# Redesigning a nanobody against 6-carboxy-5,6,7,8-tetrahydropterin synthase

The target is 6-carboxy-5,6,7,8-tetrahydropterin synthase from Desulfovibrionaceae, possibly just one domain of it. The site centers on an exposed helix, flanked by a loop and by the strand and tail that end the chain. The binder is a 119-residue nanobody (VHH).

Target sequence: MPPIYTIAVAGDFSAAHRLPGHPGPCAAMHGHNFQVTAEICADSLINGMVADFLDVRTAMDAIFADLDHACLNDVPALDPPTAEVLAGYILSRLKARLDDGRVRVTAVTVVESRGLAATCREA

Starting nanobody: QVQLVESGGGLVQAGGSLRLSCAASGSISNALLMGWYRQAPGKQRELVAAIDTAGITEYADSVKGRFTISRDNAKNTVYLQMNSLKPGDTAVYYCNLYQVLRGELYSYWGQGTQVTVSS

Co-folded model of the target and the binder:
Amino acid sequence: MPPIYTIAVAGDFSAAHRLPGHPGPCAAMHGHNFQVTAEICADSLINGMVADFLDVRTAMDAIFADLDHACLNDVPALDPPTAEVLAGYILSRLKARLDDGRVRVTAVTVVESRGLAATCREA
Amino acid sequence: QVQLVESGGGLVQAGGSLRLSCAASGSISNALLMGWYRQAPGKQRELVAAIDTAGITEYADSVKGRFTISRDNAKNTVYLQMNSLKPGDTAVYYCNLYQVLRGELYSYWGQGTQVTVSS
């Protein structure tokens, strides 16, 4: 069996969200720096890499540009705008941009600024 | 099991138009992202267009202004309107759907439809 190589590429963006119906401080609008880590795998390397870091970062930054604004509650695809829903959304967008016959984005982890983390992975 | 069936491909002269359809065997109302990819002989598969649950779209630079993706949840169908076709658009076009179930991302692919653009 050939080895499976996995890399993790991180990025971040800043946004605010409110979690309606949640008791306590999470019901109020507040801002976070969201740290996003994508896990990417391949069963072979090209130029010694799973994927070119700049290509991965470009894809992440393009997605973050759609999210890097005042309120995630105004992004209808993020209903509700939880870290869990955000992780699934980013994963789907990264797979659309980066997956090919060799490379697969397998998981996205989103960490809120207070250390709350959620991961969505491919089935 | 979701099945995706593409249709609408064919032979068309440069400058012409085609409309691709992707019919799903089940509801697409909860599809997180749907899209069209293409693969020409000897090339890697590439994203052409994607559309999320809210109708926000993304396009490859090479097709912006010429192609339009849309979805009709009532008909469980995604469309790709292809205008001003060029020989470089010749490829097999695949429909794709992503959805999240129980915290995992599932992907579904069609078998593809051939688009050939002659000069």
């Amino acid at each position: 069996m050939p080895p499976i190589y996995t890399i993790a590429v991180a990025g971040d963006f800043s946004a605010a969200h409110r979690l309606p119906g949640h008791p306590g401080p999470c019901a109020a609008m507040h801002g976070h720096n969201f740290q996003v880590t994508a896990e990417i795998c391949a069963d072979s390397l090209i130029n010694g890499m799973v994927a070119d870091f700049l290509d991965v970062r470009t894809a992440m930054d393009a997605i973050f540009a759609d999210l890097d604004h005042a309120c995630l509650n105004d992004v209808p695809a993020l209903d509700p705008p939880t870290a869990e829903v955000l992780a699934g959304y980013i994963l789907s967008r990264l797979k659309a941009r980066l997956d090919d016959g060799r490379v697969r984005v397998t998981a996205v982890t989103v960490v809120e600024s207070r250390g709350l983390a959620a991961t969505c992975r491919e089935a | 099991q979701v099945q995706l069936v593409e249709s609408g491909g064919g032979l068309v002269q440069a400058g012409g138009s085609l409309r691709l359809s992707c019919a799903a065997s089940g509801s697409i109302s909860n599809a997180l992202l749907m899209g069209w990819y293409r693969q020409a002989p000897g090339k890697q598969r590439e994203l052409v267009a994607a559309i999320d649950t809210a109708g926000i779209t993304e396009y490859a630079d090479s097709v912006k202004g010429r192609f339009t993706i849309s979805r009709d949840n009532a008909k469980n169908t995604v469309y790709l309107q292809m205008n001003s076709l060029k020989p470089g658009d010749t490829a097999v076009y695949y429909c794709n759907l992503y959805q999240v179930l129980r915290g995992e991302l599932y992907s579904y692919w069609g078998q593809g439809t051939q688009v050939t653009v002659s000069s």

Numbering runs sequentially along each chain and follows no antibody scheme. On the target, the helix face spans Gly88 to Arg97, the loop includes Val75 to Ala77, and the strand and tail run from Cys120 to Ala123.

All structures and outcomes here are computational predictions, not experimental measurements. Each candidate changes the nanobody and is compared with the parent sequence, meaning the best design up to that point.

## 1. p.Glu104Ala/p.Leu105Trp

This pair of CDR3 changes underperforms badly in silico. In the parent, Glu104 touches target Ala123, while Leu105 nestles against target Leu91, Ser92 and Lys95 and forms backbone hydrogen bonds with Arg121 and Ala123. The candidate cannot be placed reliably on the target. Tryptophan may be too bulky for the leucine's niche, but the two changes cannot be separated.

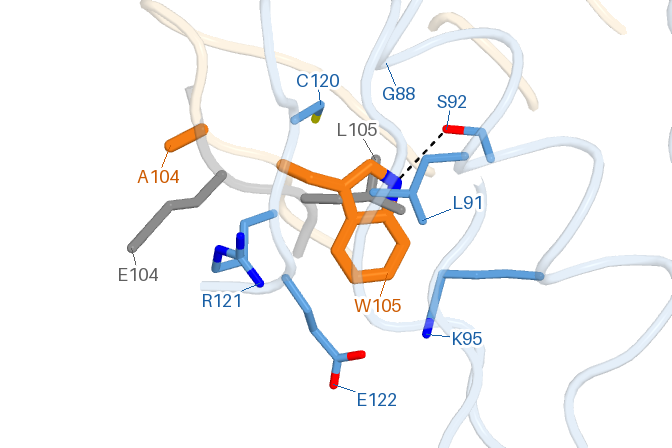
The p.Glu104Ala/p.Leu105Trp changes near target Leu91, Ser92, Lys95 and Arg121, with old side chains in gray, new ones in orange and target residues in blue. The close-ups each come from a single predicted structure, whose polar contacts are dashed; the text goes by what most predictions agree on, which may be fewer bonds.

## 2. p.Asp52Val

Predicted affinity falls sharply. Asp52, in CDR2, hydrogen-bonds to target Tyr89, and with valine there is no dependable model of the complex. A hydrocarbon side chain cannot accept a hydrogen bond from the tyrosine hydroxyl, which likely accounts for the loss.

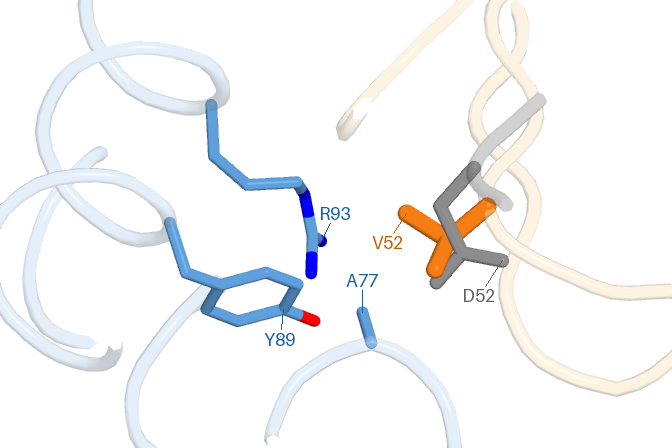
The p.Asp52Val change beside target Ala77, Tyr89 and Arg93.

## 3. p.Arg102Ser

The predicted effect is neutral, so the parent stays. Neither arginine nor serine makes lasting contact with the target from this CDR3 position, so the long, positively charged side chain appears dispensable.

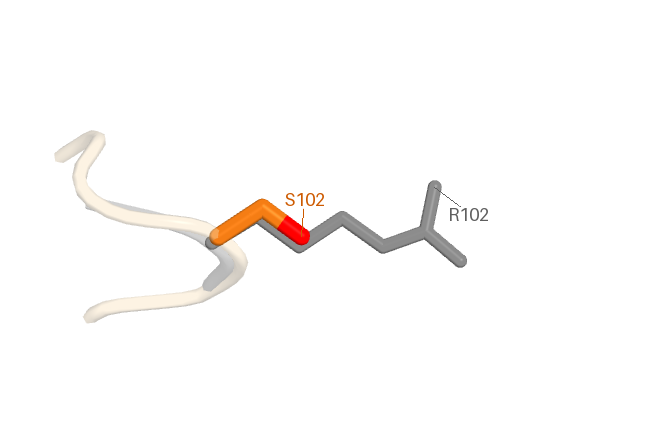
The p.Arg102Ser change, with no target residue close enough to draw.

## 4. p.Gly103Phe

This change is expected to reduce affinity. Gly103 of CDR3 only grazes target Thr119, Cys120 and Arg121. Phenylalanine reaches target Glu84 and adds a backbone hydrogen bond with Arg121, so the contacts alone do not explain the decline. The loop may need glycine's flexibility, or the ring may be a poor neighbor for a carboxylate.

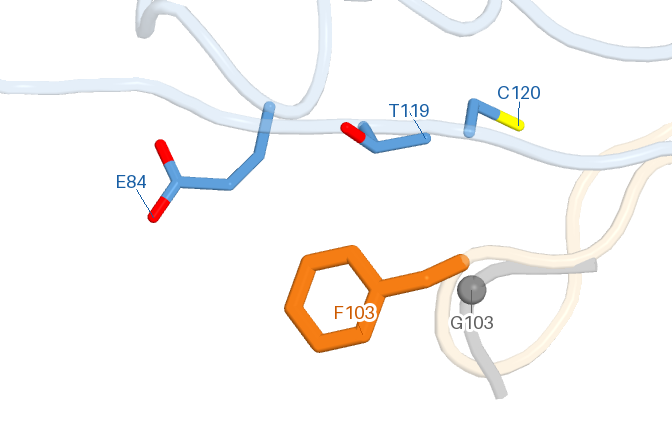
The p.Gly103Phe change near target Glu84, Thr119 and Cys120.

## 5. p.Tyr106Phe

Predicted affinity is about the same, and the change is not kept. Either ring rests against target Ala123 from this CDR3 position. The tyrosine hydroxyl, the only difference between them, seems to add little.

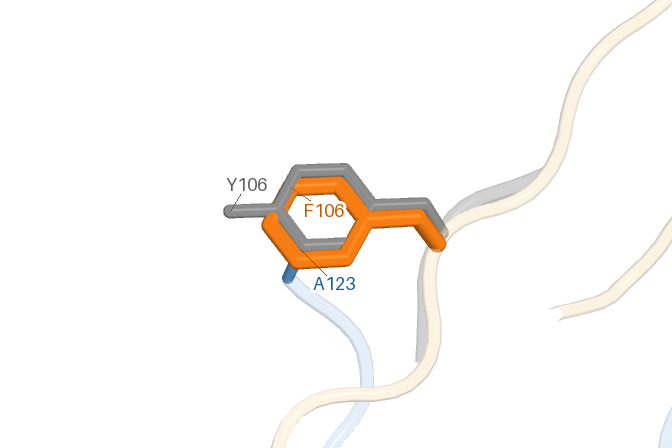
The p.Tyr106Phe change next to target Ala123.

## 6. p.Leu33Tyr

The change is predicted to destabilize the complex considerably. Leu33, in CDR1, lies against Ser92 and Arg93 in the middle of the target helix. Tyrosine keeps those contacts and extends to Ala96, so no lost contact explains the result. A longer, rigid ring may simply fit less comfortably in the center of the interface.

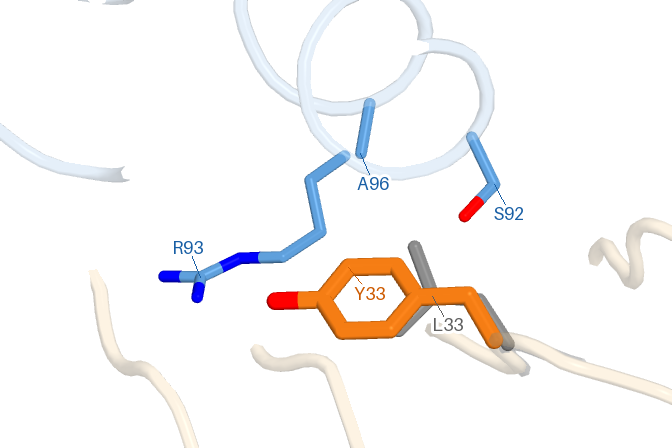
The p.Leu33Tyr change facing target Ser92, Arg93 and Ala96.

## 7. p.Glu58Pro

Here the predicted effect is strongly negative. Glu58, in CDR2, forms salt bridges with target Arg93 and Arg97 and also lies along Arg97. The proline variant has no trustworthy binding pose. Losing the negative charge opposite these arginines is a likely cause, and proline may also distort the nanobody's backbone.

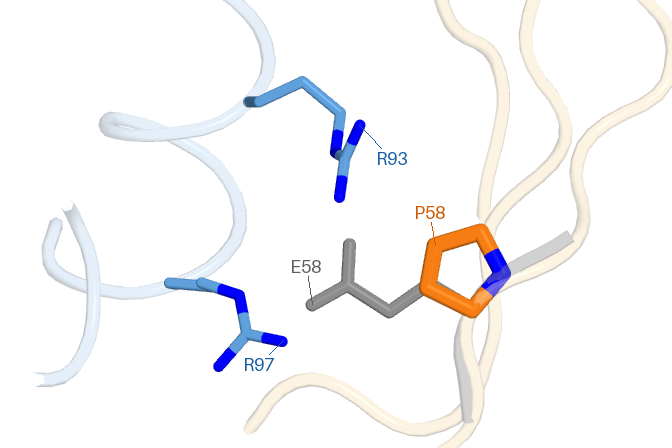
The p.Glu58Pro variant laid onto the parent's pose, near target Arg93 and Arg97.

## 8. p.Thr53Val

This candidate outperforms the parent in silico. Thr53, in CDR2, only brushes Ala77 in the target loop, whereas valine settles against it. The two side chains have nearly the same shape, but valine has a methyl in place of the hydroxyl, which plausibly suits a nonpolar alanine better. Val53 joins the parent sequence.

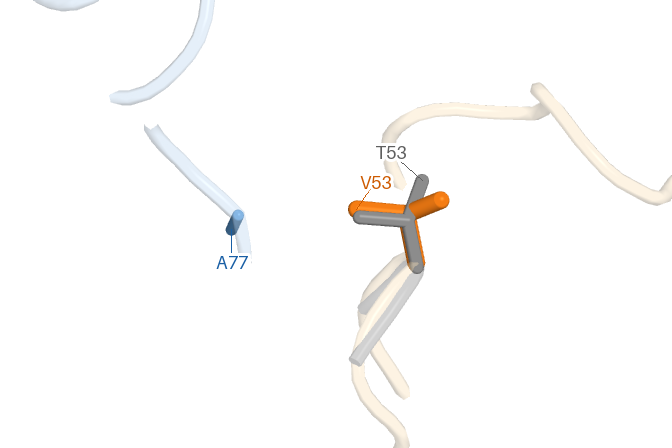
The p.Thr53Val change beside target Ala77.

## 9. p.Ala54Gly

Predicted affinity rises, and Gly54 is carried forward with Val53. In CDR2, Ala54 presses against target Pro76, while glycine makes only glancing contact. Less contact is no obvious reason for a gain. Possibly glycine lets the CDR2 turn relax, or removing the methyl relieves crowding against the proline.

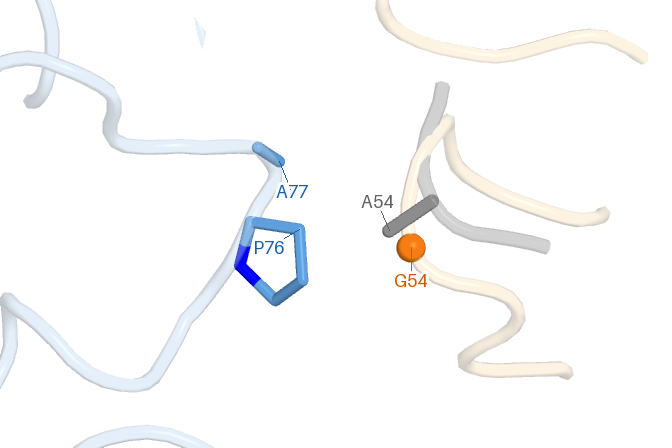
The p.Ala54Gly change near target Pro76 and Ala77.

## 10. p.Gly54Thr/p.Tyr98Arg

Together, these changes are expected to reduce affinity substantially. Thr54 touches target Val75, where glycine skimmed Pro76. In CDR3, Arg98 retains the tyrosine's contacts with target Ser92 and Lys95, but places a positive charge beside that lysine.

Elsewhere, nanobody Leu32 meets target Gly88, Val100 meets Cys120, and Gly103 gains a backbone hydrogen bond with Arg121, while framework Tyr37 loses touch with Ala96. Charge repulsion, a cramped CDR2 turn or both could be responsible.

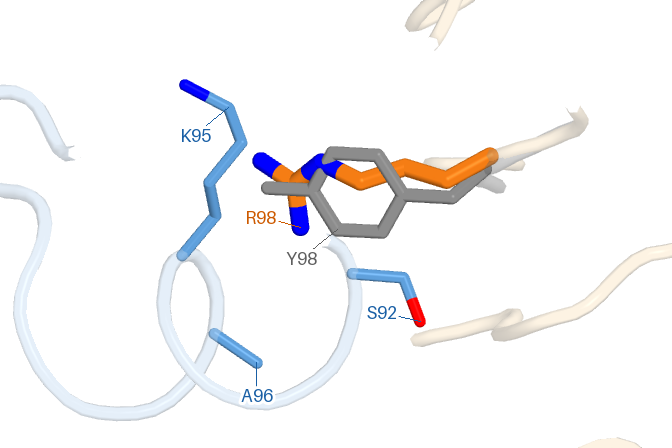
The p.Tyr98Arg change facing target Ser92, Lys95 and Ala96.

## 11. p.Glu58Tyr

This candidate underperforms the parent by a wide margin in silico. The glutamate's salt bridges with target Arg93 and Arg97 cannot form with tyrosine, and the binding pose becomes uncertain. Aromatic rings can stack with arginine, but that does not appear to compensate here. Since proline fares similarly, the missing charge is the simplest shared explanation.

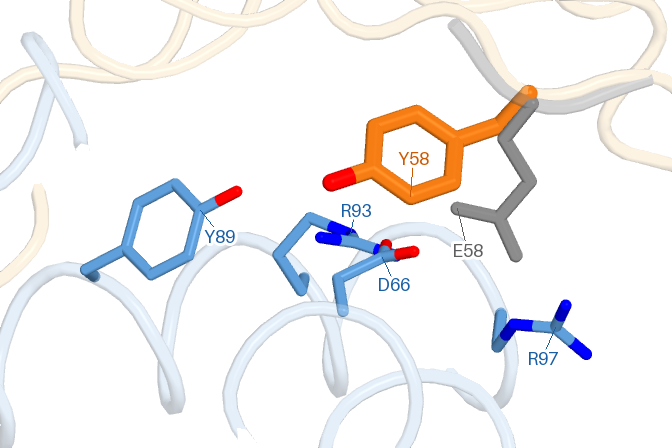
The p.Glu58Tyr variant laid onto the parent's pose, near target Asp66, Tyr89, Arg93 and Arg97.

## 12. p.Asp52Met/p.Tyr98Trp

The pair is predicted to destabilize the complex severely. In the parent, Asp52 touches and hydrogen-bonds to target Tyr89, and Tyr98 lies against Ser92 and Lys95. No reliable arrangement emerges for the candidate. Methionine removes the carboxylate, as valine does in candidate 2, which may be enough. Whether position 98 could take tryptophan alone remains open.

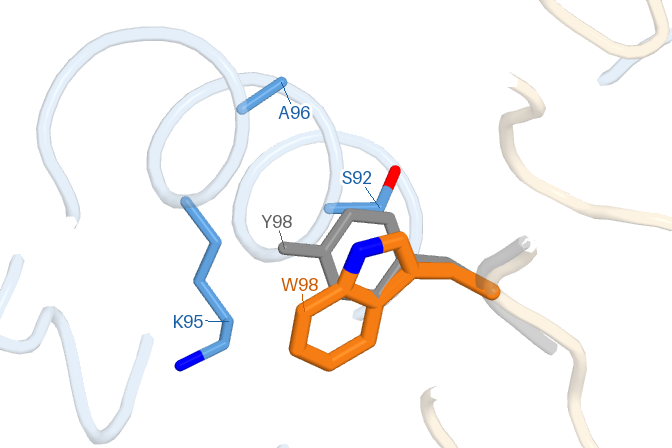
The p.Tyr98Trp change, with the variant laid onto the parent's pose, near target Ser92, Lys95 and Ala96.

## 13. p.Leu32Ser

In silico, this candidate is level with the parent, which stays. By now Leu32, in CDR1, only skims target Ala77, Gly88, Tyr89 and Ser92, and serine holds no stable contact. Meanwhile nanobody Asp52 picks up target Ala77, Val53 picks up Pro76, and Val100 reaches Gly88. These neighbors may make up for what little the leucine provided.

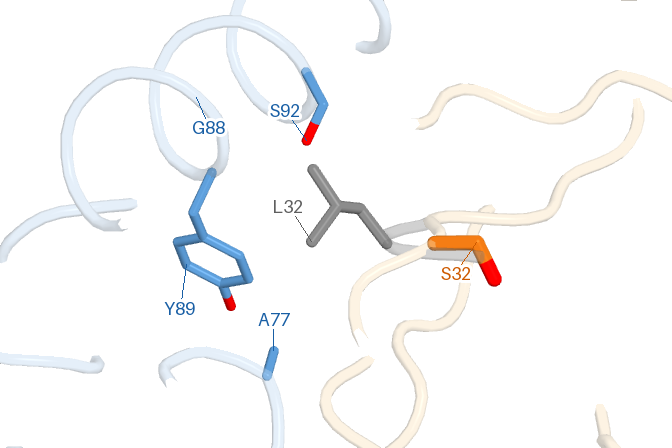
The p.Leu32Ser change near target Ala77, Gly88, Tyr89 and Ser92.

## 14. p.Tyr98Leu

Predicted affinity falls steeply. Tyr98 spans target Ser92 and Lys95, but leucine reaches only the serine. New contacts from nanobody Val100 to target Cys120, and from the Gly103 backbone to Arg121, do not offset this.

A flat ring is a good surface for the hydrocarbon stem of a lysine, and that pairing probably matters here. Reach alone may not be enough, since Arg98 touches Lys95 in candidate 10, although that result is clouded by its second change.

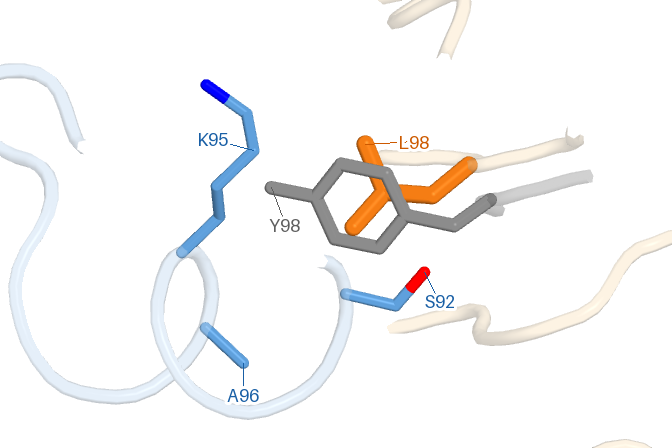
The p.Tyr98Leu change opposite target Ser92, Lys95 and Ala96.

## 15. p.Leu32Val

There is essentially no predicted effect, and leucine is retained. Valine trades the leucine's faint contacts for a firmer one with target Tyr89. Nanobody Asp52 also gains target Ala77, and Val100 gains Gly88 and Cys120. With leucine, serine and valine performing alike, position 32 looks tolerant.

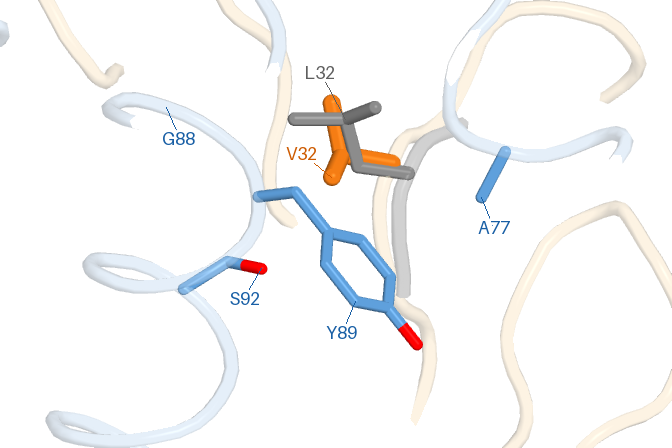
The p.Leu32Val change beside target Ala77, Gly88, Tyr89 and Ser92.

## 16. p.Val53Phe/p.Tyr98Leu

The predicted effect of this combination is heavily negative. The parent has Val53 against target Ala77 and Tyr98 against Ser92 and Lys95, whereas the candidate finds no convincing position on the target. Leu98 is already very costly alone, though it still yields a defined pose. Phenylalanine may add crowding at the target loop, but it is never tested separately.

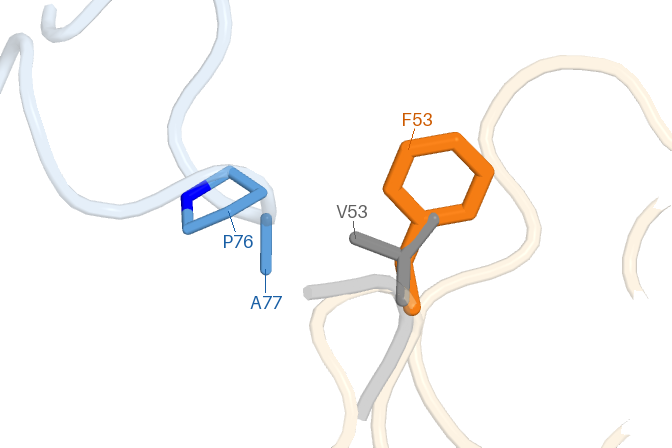
The p.Val53Phe change near target Pro76 and Ala77.

## 17. p.Ala31Asn/p.Glu58Asp

These changes are expected to enhance affinity, and both enter the parent sequence. Position 31, in CDR1, has no persistent target contact as either alanine or asparagine. Asp58 preserves the salt bridges with target Arg93 and Arg97 and still lies against Arg97.

The contacts therefore do not explain the gain. The shorter acid might hold its charge in place with less flexibility to lose, or asparagine might influence the shape of CDR1. Neither change can be credited alone.

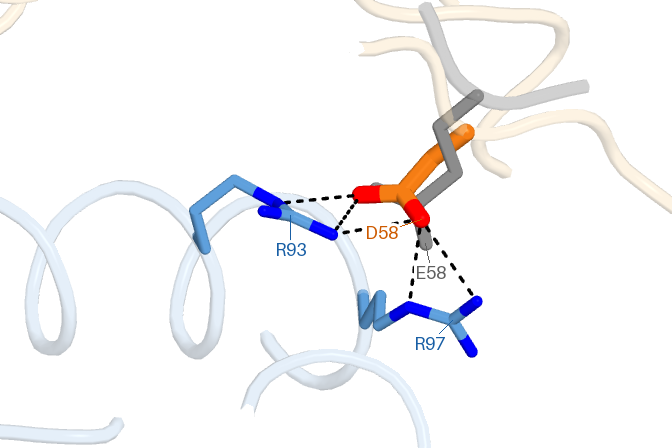
The p.Glu58Asp change facing target Arg93 and Arg97.

## 18. p.Asp52Thr/p.Tyr106Phe

This candidate underperforms in silico and is not kept. Thr52 touches target Tyr89 and Arg93 but lacks the aspartate's hydrogen bond to Tyr89, and nanobody Tyr37 loses contact with target Ala96. Phe106 meets target Ala123 just as tyrosine does.

Because p.Tyr106Phe is neutral in an earlier parent, position 52 is the likelier cause. A short, uncharged hydroxyl seems unable to stand in fully for the carboxylate.

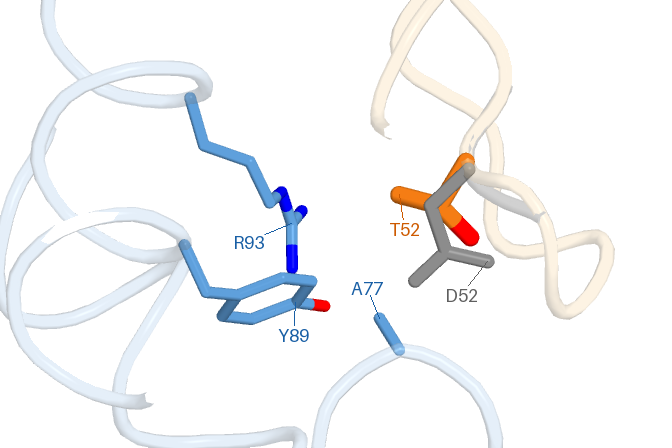
The p.Asp52Thr change near target Ala77, Tyr89 and Arg93.

## The resulting design

The best design is candidate 17, which carries p.Ala31Asn/p.Thr53Val/p.Ala54Gly/p.Glu58Asp. It greatly outperforms the starting nanobody in silico, and its interface is modelled with confidence.

Final nanobody: QVQLVESGGGLVQAGGSLRLSCAASGSISNNLLMGWYRQAPGKQRELVAAIDVGGITDYADSVKGRFTISRDNAKNTVYLQMNSLKPGDTAVYYCNLYQVLRGELYSYWGQGTQVTVSS

Compared with the start, framework Tyr37 now hydrogen-bonds to the backbone of target Ala96, and framework Leu47 rests against Arg97 instead of Ala96. Ile56, in CDR2, also reaches target Asp66.

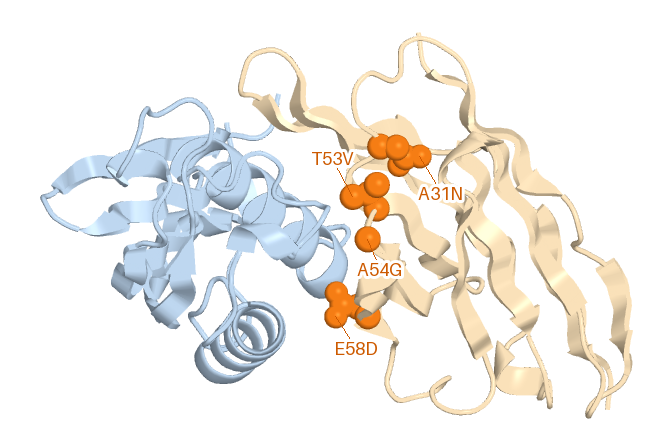
The whole final complex, with the target in pale blue, the nanobody in pale orange and side chains that differ from the start as orange spheres.

## What this target wants from a binder

The predictions favor acidic side chains facing the target helix. Nanobody position 52 does best as aspartate, hydrogen-bonded to target Tyr89. Position 58 calls for a carboxylate opposite target Arg93 and Arg97, with aspartate in the best design. Every candidate that removes either charge loses predicted affinity.

Along the same helix, the models prefer Leu33 against target Ser92 and Arg93, and Tyr98 against Ser92 and Lys95. Leu105 links the helix to the target's tail through side-chain packing and backbone hydrogen bonds, and is worth keeping, though it is only changed as part of a pair. At the target's Pro76 and Ala77, small residues are favored: a nonpolar valine at nanobody position 53 and glycine at 54.

Positions 32 and 102 tolerate the smaller side chains tried, and 106 accepts tyrosine or phenylalanine. The predictions argue against an aromatic ring at 33 or 103, and against shortening Tyr98 to leucine. Extra contacts are a poor guide by themselves, since several candidates gain them while predicted affinity falls.